# A nanobody against a helical face of a STAS/SEC14 domain

A lone cysteine sits in a helix of the target, a STAS/SEC14 domain-containing protein from Flavobacteriaceae, within a nonpolar patch bordered by charged residues. All structures and outcomes here are computed predictions, not measurements.

Target: MLTPSIHTTYLKEVLLDFGKIHIYNNFMLAEINEEIVLDMEKCAQIVNISEIYFRHKNFAYITLRRNSYSVDPIIYLEVSHIKNLKAFAIVSSKETDYYNIKIEKHFLQKPLEIFQTVPEAIAWVETIL

Starting nanobody: QVQLVESGGGLVQAGGSLTLSCVASGRTFKYYDMGWFRQAPGKEREFVAAISWSNGSTNYADSVKGRFTISRDDAKNTVYLQMNSLKPEETAVYYCAAIFGMLLDRLRDYPSYWGQGTQVTVSS

Folding the sequences together gives this model.
Amino acid sequence: MLTPSIHTTYLKEVLLDFGKIHIYNNFMLAEINEEIVLDMEKCAQIVNISEIYFRHKNFAYITLRRNSYSVDPIIYLEVSHIKNLKAFAIVSSKETDYYNIKIEKHFLQKPLEIFQTVPEAIAWVETIL
Amino acid sequence: QVQLVESGGGLVQAGGSLTLSCVASGRTFKYYDMGWFRQAPGKEREFVAAISWSNGSTNYADSVKGRFTISRDDAKNTVYLQMNSLKPEETAVYYCAAIFGMLLDRLRDYPSYWGQGTQVTVSS
């Protein structure tokens, strides 16, 4: 495998009532707050952010799961329709997240993988973008 | 599963009016951009109108501006197309379409959901 020339450029932080999104040149890095239910309304806000910053290019979504939160499963069906979302990465050290990713892969129709660290997730999404 | 079902099509004389409705089922469409497309016999499907969920912004094909009006009623999970001053060349199957989120430009190019269509026939 060729190691791509990776230039990770940080652009800004977007604060939401339920978390924060770090915008990079070709991916979003999300941290969702403790005990949030990530429902349709919240997901629509994240999708809007992606349209502002990635309207004309491919991007990846990376979620750093330091906090415990739940995701409405309908979200996986809807984000699968976003044509320029090319990869979905989970960063977690929690064993339950590693167990549950097999289930998440059945619902999300995008490449989905889980990693111990953010640099590992970034390296992987760069191979897809 | 999400379904979009159009109604309100039919036969109308040139210069007349029709209102199309599109009812969504399977979930609330409150957070979806919605739109209308049409396909005349032997032609490619073309964009007609769209309406955003977040601020009610609308967008129309140039050929229908001032004559057609798109609106939505989220409590009824329904989007409407009011068509006035209809012309014979607007005879087509009209399709409802949707995309999740604030993706109005993408709706024009790549809707995620389609209805099965309703026939509109405008006679001379």
């Amino acid at each position: 495998m060729l190691t791509p020339s990776i230039h990770t450029t940080y652009l800004k932080e977007v604060l939401l009532d339920f978390g924060k999104i770090h915008i990079y040149n070709n991916f979003m890095l999300a941290e969702i707050n403790e005990e949030i239910v990530l429902d349709m309304e919240k997901c629509a806000q994240i999708v809007n952010i992606s349209e502002i910053y990635f309207r004309h290019k491919n991007f990846a979504y990376i979620t750093l799961r330091r906090n415990s939160y739940s995701v409405d499963p309908i979200i996986y069906l809807e984000v699968s329709h976003i044509k320029n979302l090319k990869a979905f990465a989970i960063v977690s050290s929690k064993e339950t997240d590693y167990y549950n990713i097999k289930i998440e892969k059945h619902f999300l129709q995008k490449p989905l993988e889980i990693f111990q660290t953010v640099p590992e997730a970034i390296a992987w999404v760069e191979t897809i973008l | 599963q999400v379904q979009l079902v159009e109604s309100g099509g039919g036969l109308v004389q040139a210069g007349g009016s029709l209102t199309l409705s599109c009812v969504a089922s399977g979930r609330t469409f409150k957070y979806y951009d919605m739109g209308w497309f049409r396909q005349a016999p032997g032609k490619e499907r073309e964009f007609v109108a769209a309406i955003s969920w977040s601020n009610g912004s609308t967008n129309y094909a140039d050929s229908v501006k001032g004559r057609f009006t798109i609106s939505r009623d989220d409590a009824k999970n329904t989007v409407y197309l009011q068509m006035n001053s209809l012309k014979p060349e607007e005879t087509a199957v009209y399709y409802c379409a949707a995309i999740f989120g604030m993706l109005l430009d993408r709706l024009r190019d790549y809707p995620s959901y389609w209805g099965q269509g309703t026939q509109v026939t405008v006679s001379s």

Numbering runs sequentially along each chain rather than by an antibody scheme. At the start, the binder's Phe100 lies against target Cys43, Met40, Ala44, Val47 and Glu78. Binder Tyr32 and Tyr113 hydrogen-bond to target Glu78, while binder Asp105 and Arg106 form salt bridges with target Arg55 and Glu51, respectively. Each step is compared with the baseline, the best design so far.

## 1. G101S

G101S, in CDR3, is predicted to weaken binding and is dropped. The glycine only grazes target Val47. With serine there is no reliable model of the complex, so contacts cannot explain the loss.

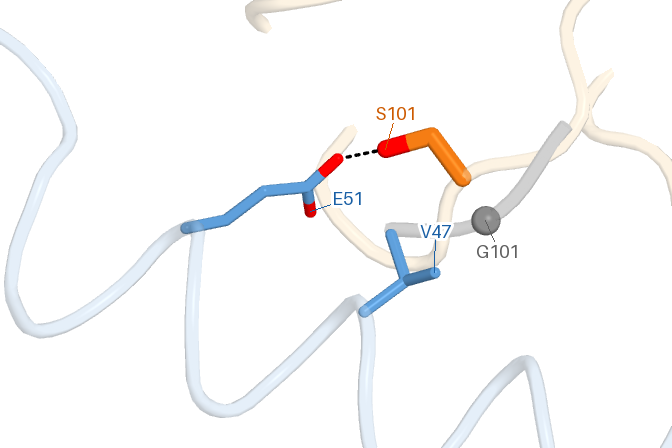
G101S near target Val47 and Glu51, with the old residue gray, the new one orange and the target's residues blue. Only one of the repeated predictions is pictured each time, with dashes for its possible hydrogen bonds; the text follows the consensus of the predictions, so the two can differ.

## 2. Y31F

Y31F, in CDR1, comes out ahead in the prediction and becomes the baseline. Without its hydroxyl, the ring still rests on target Met40 and Glu41 and now reaches Ala44. In CDR3, Met102 moves from target Asn48 to Glu51 and Ile82, and Leu103 leaves target Val47, so the gain need not be local.

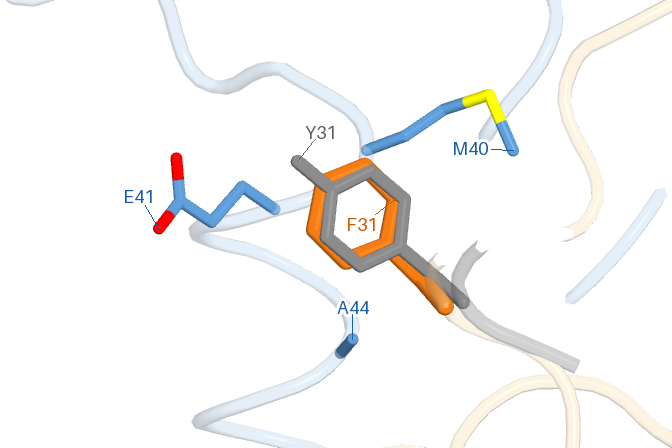
Y31F beside target Met40, Glu41 and Ala44.

## 3. D33S, M102S and D105E

Together, D33S, M102S and D105E are predicted to strengthen binding greatly, and all are carried forward. Position 33 in CDR1 makes no lasting target contact before or after. In CDR3, Ser102 replaces methionine's packing against target Glu51 and Ile82 with a hydrogen bond to Asn48 and a backbone hydrogen bond to Glu51. Binder Glu105 keeps the salt bridge with target Arg55, and binder Arg106 moves a hydrogen bond from that residue's backbone to target Asn84. A small polar residue at 102 may suit these polar neighbors, but its share is not isolated.

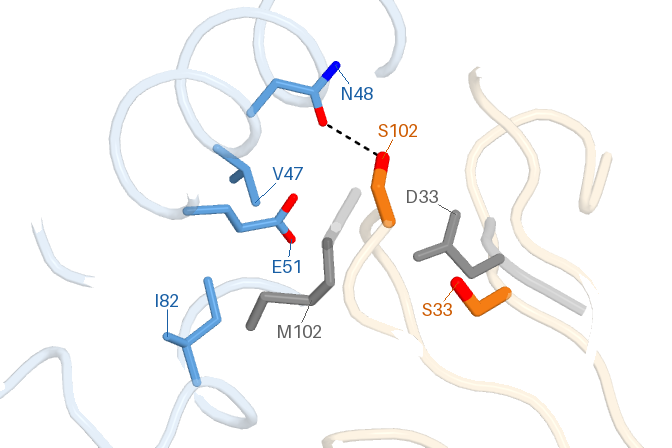
M102S and D33S, with target Val47, Asn48, Glu51 and Ile82.

## 4. Y110F

The CDR3 mutation Y110F comes out behind in the prediction. Both rings lie against target Lys83, so the contacts leave the hydroxyl's apparent value unexplained. Tyrosine stays.

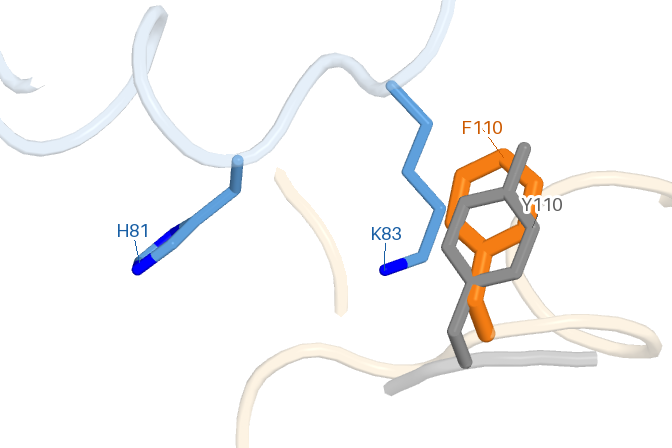
Y110F beside target His81 and Lys83.

## 5. F100L

F100L, in CDR3, is predicted to weaken binding sharply and is discarded. Of the ring's target partners, leucine keeps only Met40. Binder Tyr32 also loses touch with that methionine, and binder Ser112 loses its hydrogen bond to target His81. The branched side chain seems a poor substitute for a broad, flat ring.

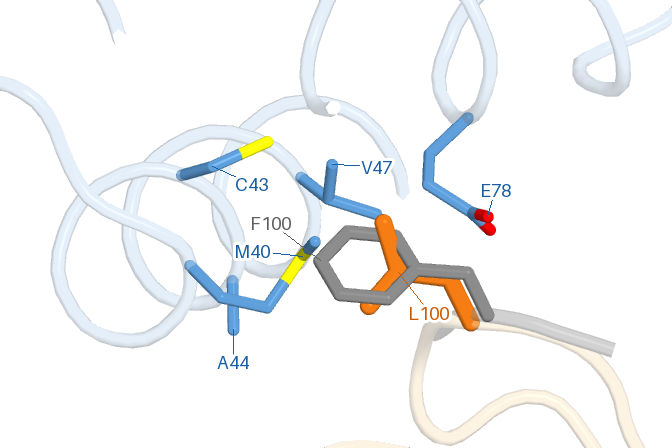
F100L with target Met40, Cys43, Ala44, Val47 and Glu78.

## 6. E105D

The reversion E105D leaves predicted binding about the same, and the baseline keeps glutamate. Either acid pairs with target Arg55, although binder Arg106 loses its salt bridge to target Glu51. This suggests that the gain in step 3 comes mainly from one or both of the other mutations.

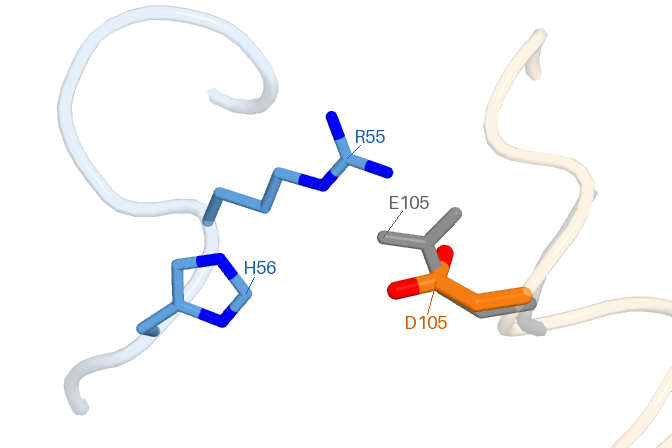
E105D beside target Arg55 and His56.

## 7. Y110W

With Y110W, the design falls behind in the prediction, so the baseline holds. The larger ring touches target Ile82 as well as Lys83, and new packing appears elsewhere against target Gln45, Ile52 and Arg55. However, binder Ser102 loses its hydrogen bonds and binder Phe31 leaves target Ala44. The extra packing apparently fails to repay these losses.

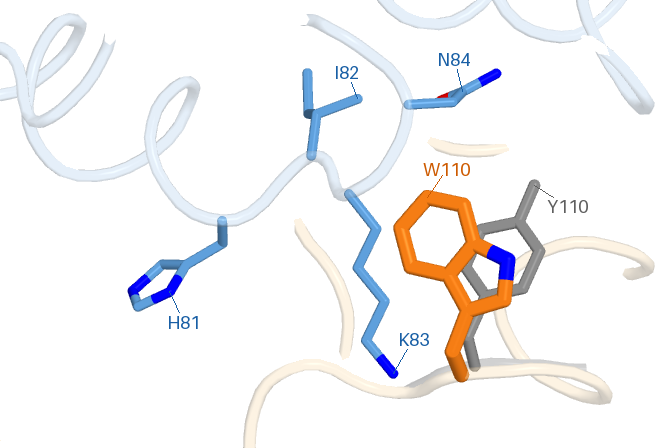
Y110W near target His81, Ile82, Lys83 and Asn84, with the old binder laid onto the new pose.

## 8. Y110N

Y110N is predicted to weaken binding and is set aside. Asparagine, like tyrosine, touches target Lys83. Since phenylalanine and tryptophan also trail, tyrosine's combination of ring size and polar tip may be what suits this position.

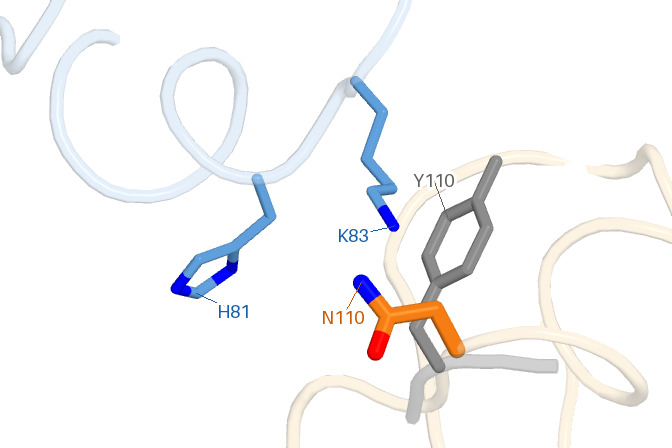
Y110N beside target His81 and Lys83.

## 9. F100M

F100M comes out far behind in the prediction, and phenylalanine stays. Methionine reaches all the same target residues, so the contacts alone do not explain the drop. Taken with leucine, it suggests that the patch prefers a rigid aromatic ring to an aliphatic chain.

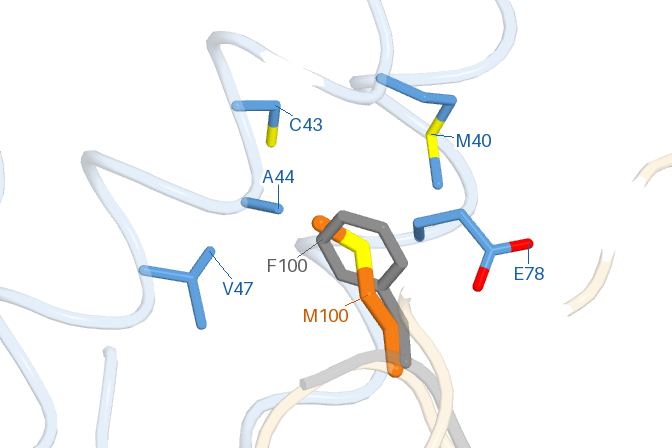
F100M with target Met40, Cys43, Ala44, Val47 and Glu78.

## 10. G101S

On the current baseline, G101S is predicted to strengthen binding and is kept. Where glycine only brushes target Val47 and Glu51, serine hydrogen-bonds to Glu51, though binder Phe100 loses contact with target Val47. The same mutation loses in step 1, so context matters. Perhaps the smaller neighbor now at 102 lets the loop accommodate it.

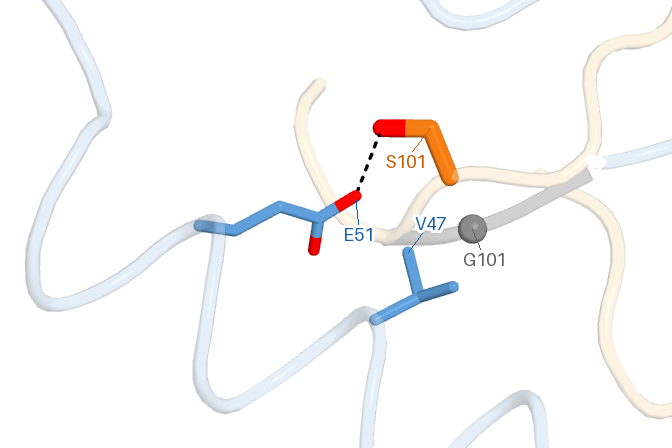
G101S near target Val47 and Glu51.

## 11. S102Y, Y110F and S112F

Combining S102Y, Y110F and S112F in CDR3 puts the design far behind in the prediction, and none is kept. In the baseline, binder Ser102 and Ser112 make side-chain hydrogen bonds to target Glu51 and His81, respectively. Both bonds vanish, although the backbone bond at 102 and the packing at 110 and 112 survive. The pose also shifts, and binder Tyr113 leaves target His81. Added bulk may be responsible, but Y110F is already unfavorable alone.

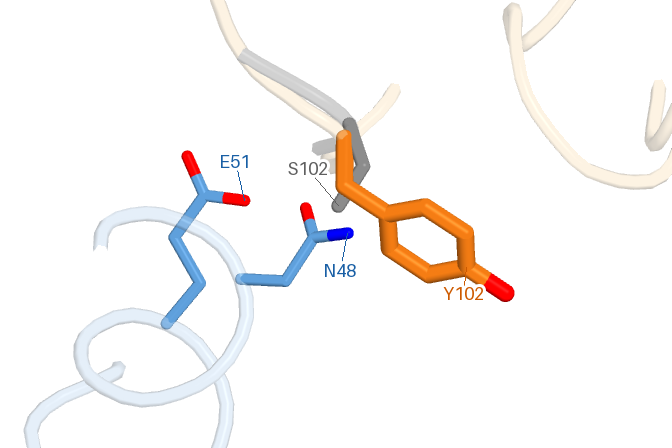
S102Y beside target Asn48 and Glu51.

## 12. Y32M, S102L and Y113H

Y32M, S102L and Y113H are jointly predicted to weaken binding greatly and are dropped. In CDR1, Met32 gives up tyrosine's packing against target Met40 and its hydrogen bond to Glu78. Binder Leu102 touches target Asn48 but keeps only the backbone bond to Glu51. In CDR3, His113 still hydrogen-bonds to target Glu78 but no longer packs against it or His81. Any of these losses could contribute.

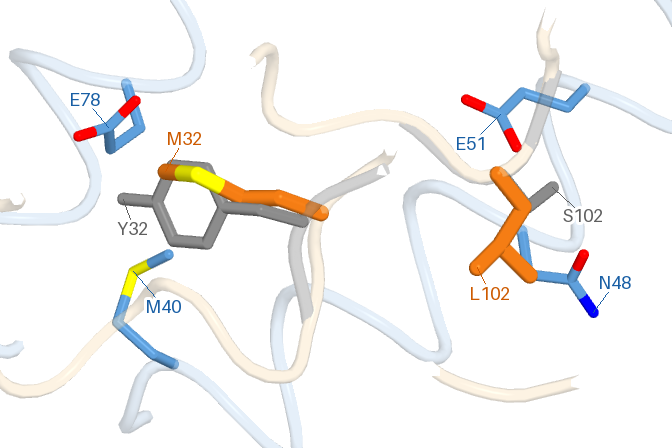
S102L and Y32M, with target Met40, Asn48, Glu51 and Glu78.

## 13. I99L

I99L, in CDR3, comes out roughly level in the prediction and is not adopted. Neither isomer has a lasting contact with the target. Binder Arg106 trades its salt bridge with target Glu51 for a hydrogen bond to the backbone of target Arg55, with little apparent cost.

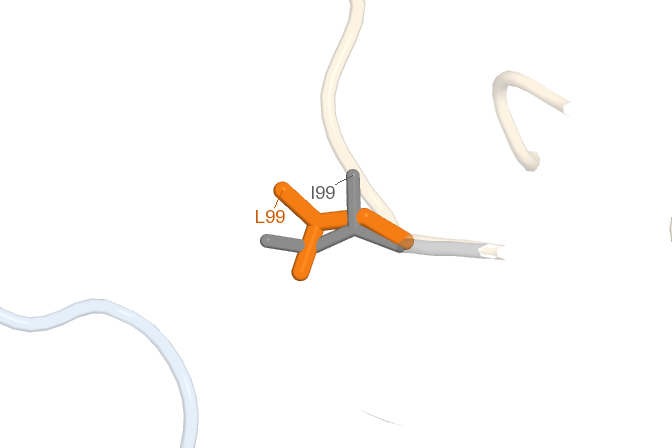
I99L, with no target residue close enough to be drawn.

## 14. R27M, F100M and L103N

The set R27M, F100M and L103N lands far behind in the prediction and is discarded. In the baseline, binder Arg27 rests on target Ile74, and binder Leu103 on target Glu51 and Arg55. The mutant cannot be placed reliably, so its contacts are unknown. F100M is costly alone and may account for much of the loss.

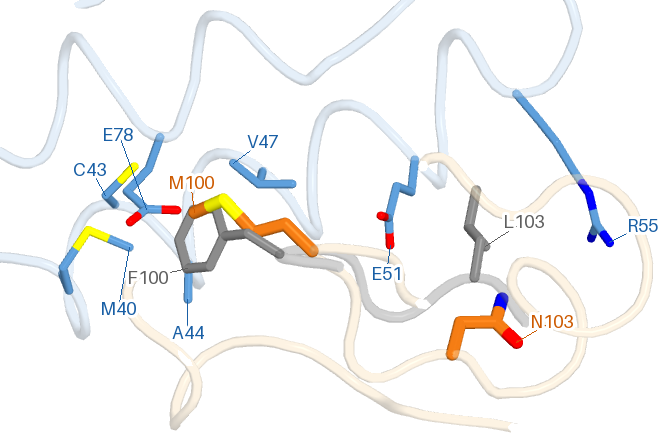
F100M and L103N, with target residues including Met40, Cys43, Glu51 and Arg55.

## 15. F31Y, N55D and E105D

Predicted binding is essentially unchanged by F31Y, N55D and E105D, so the baseline stands. Binder Tyr31 keeps target Met40, Glu41 and Ala44, and binder Asp105 keeps its salt bridge. The binder's position 55, in CDR2, makes no lasting target contact either way. The advantage of phenylalanine in step 2 may depend on context or be offset here.

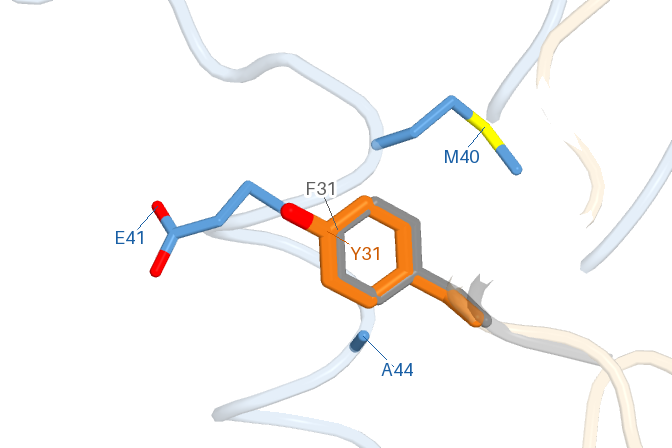
F31Y beside target Met40, Glu41 and Ala44.

## 16. S101H

S101H is predicted to weaken binding substantially, and serine stays. Histidine still hydrogen-bonds to target Glu51 and adds packing against it and Val47, while binder Arg106 switches its hydrogen bond from target Asn84 to the backbone of target Arg55. Despite the added contact, the ring may be too large for this spot.

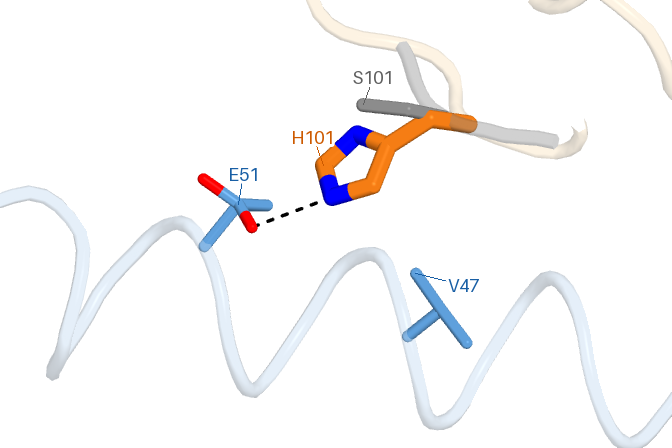
S101H near target Val47 and Glu51.

## 17. R27S

R27S, in CDR1, makes no clear difference to the prediction and is not carried forward. Arginine lies against target Ile74, which serine scarcely reaches, so this contact seems to contribute little.

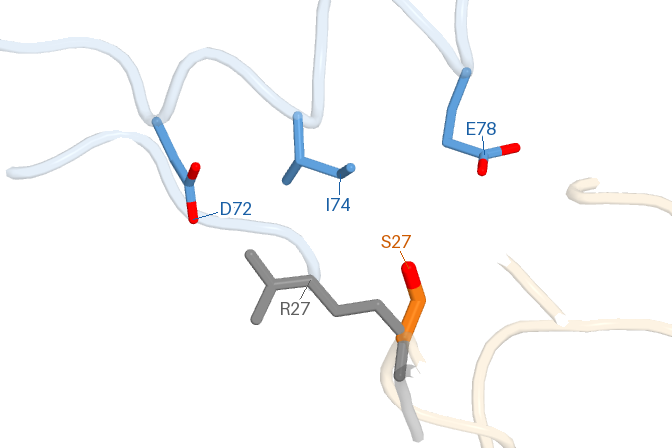
R27S near target Asp72, Ile74 and Glu78.

## 18. Y32W

Y32W comes out far behind in the prediction and is dropped. Tryptophan still touches target Glu78 but loses the hydrogen bond to it and the contact with Met40. Binder Phe31 also leaves target Met40 and Glu41, and binder Trp53 leaves target Ala44. The larger ring probably pushes these residues off the helix.

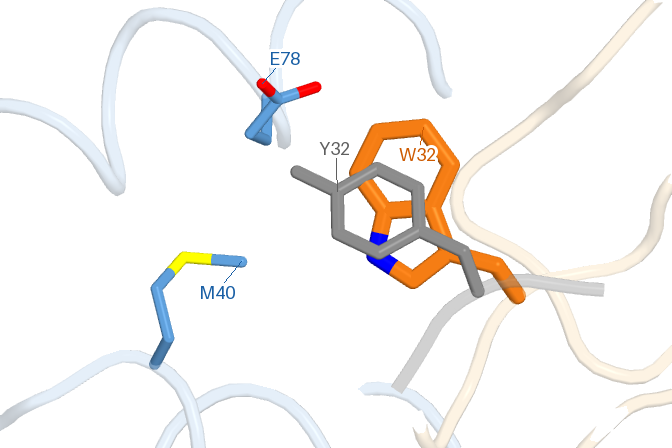
Y32W beside target Met40 and Glu78.

## The best design

The best design is the baseline from step 10. It carries Y31F, D33S, G101S, M102S and D105E, and is predicted to bind far more strongly than the start, with a confidently modelled interface.

Final nanobody: QVQLVESGGGLVQAGGSLTLSCVASGRTFKFYSMGWFRQAPGKEREFVAAISWSNGSTNYADSVKGRFTISRDDAKNTVYLQMNSLKPEETAVYYCAAIFSSLLERLRDYPSYWGQGTQVTVSS

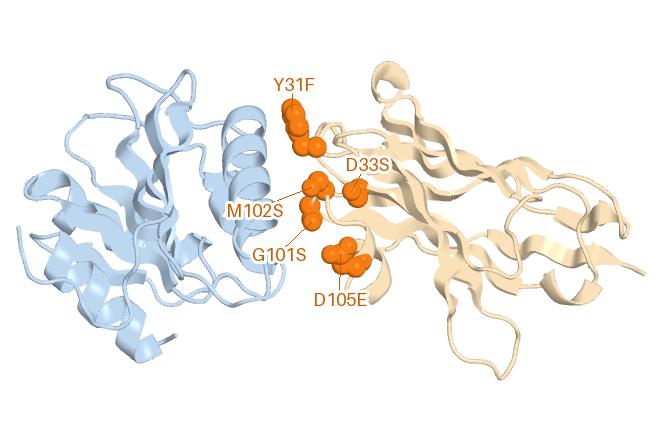
The whole final complex, target pale blue and binder pale orange, with side chains that differ from the start as orange spheres.

## What this target wants

The predictions favor an aromatic core: binder Phe100 on the patch around target Cys43, and binder Tyr32 spanning target Met40 and Glu78. Binder Tyr113 also holds that glutamate, though it is never tested alone. Phenylalanine suits binder position 31, with tyrosine tolerated in some contexts, and tyrosine does best at 110 against target Lys83.

Near target Glu51, they favor small hydrogen-bonding residues, with binder Ser101 helping on a background that includes Ser102. Either acid at 105 serves opposite target Arg55, and binder positions 27 and 99 tolerate the single mutations tried. The predictions argue against aliphatic replacements at 100 and larger rings at 32, 101 and 110, and less certainly against bulk at 102 and 112.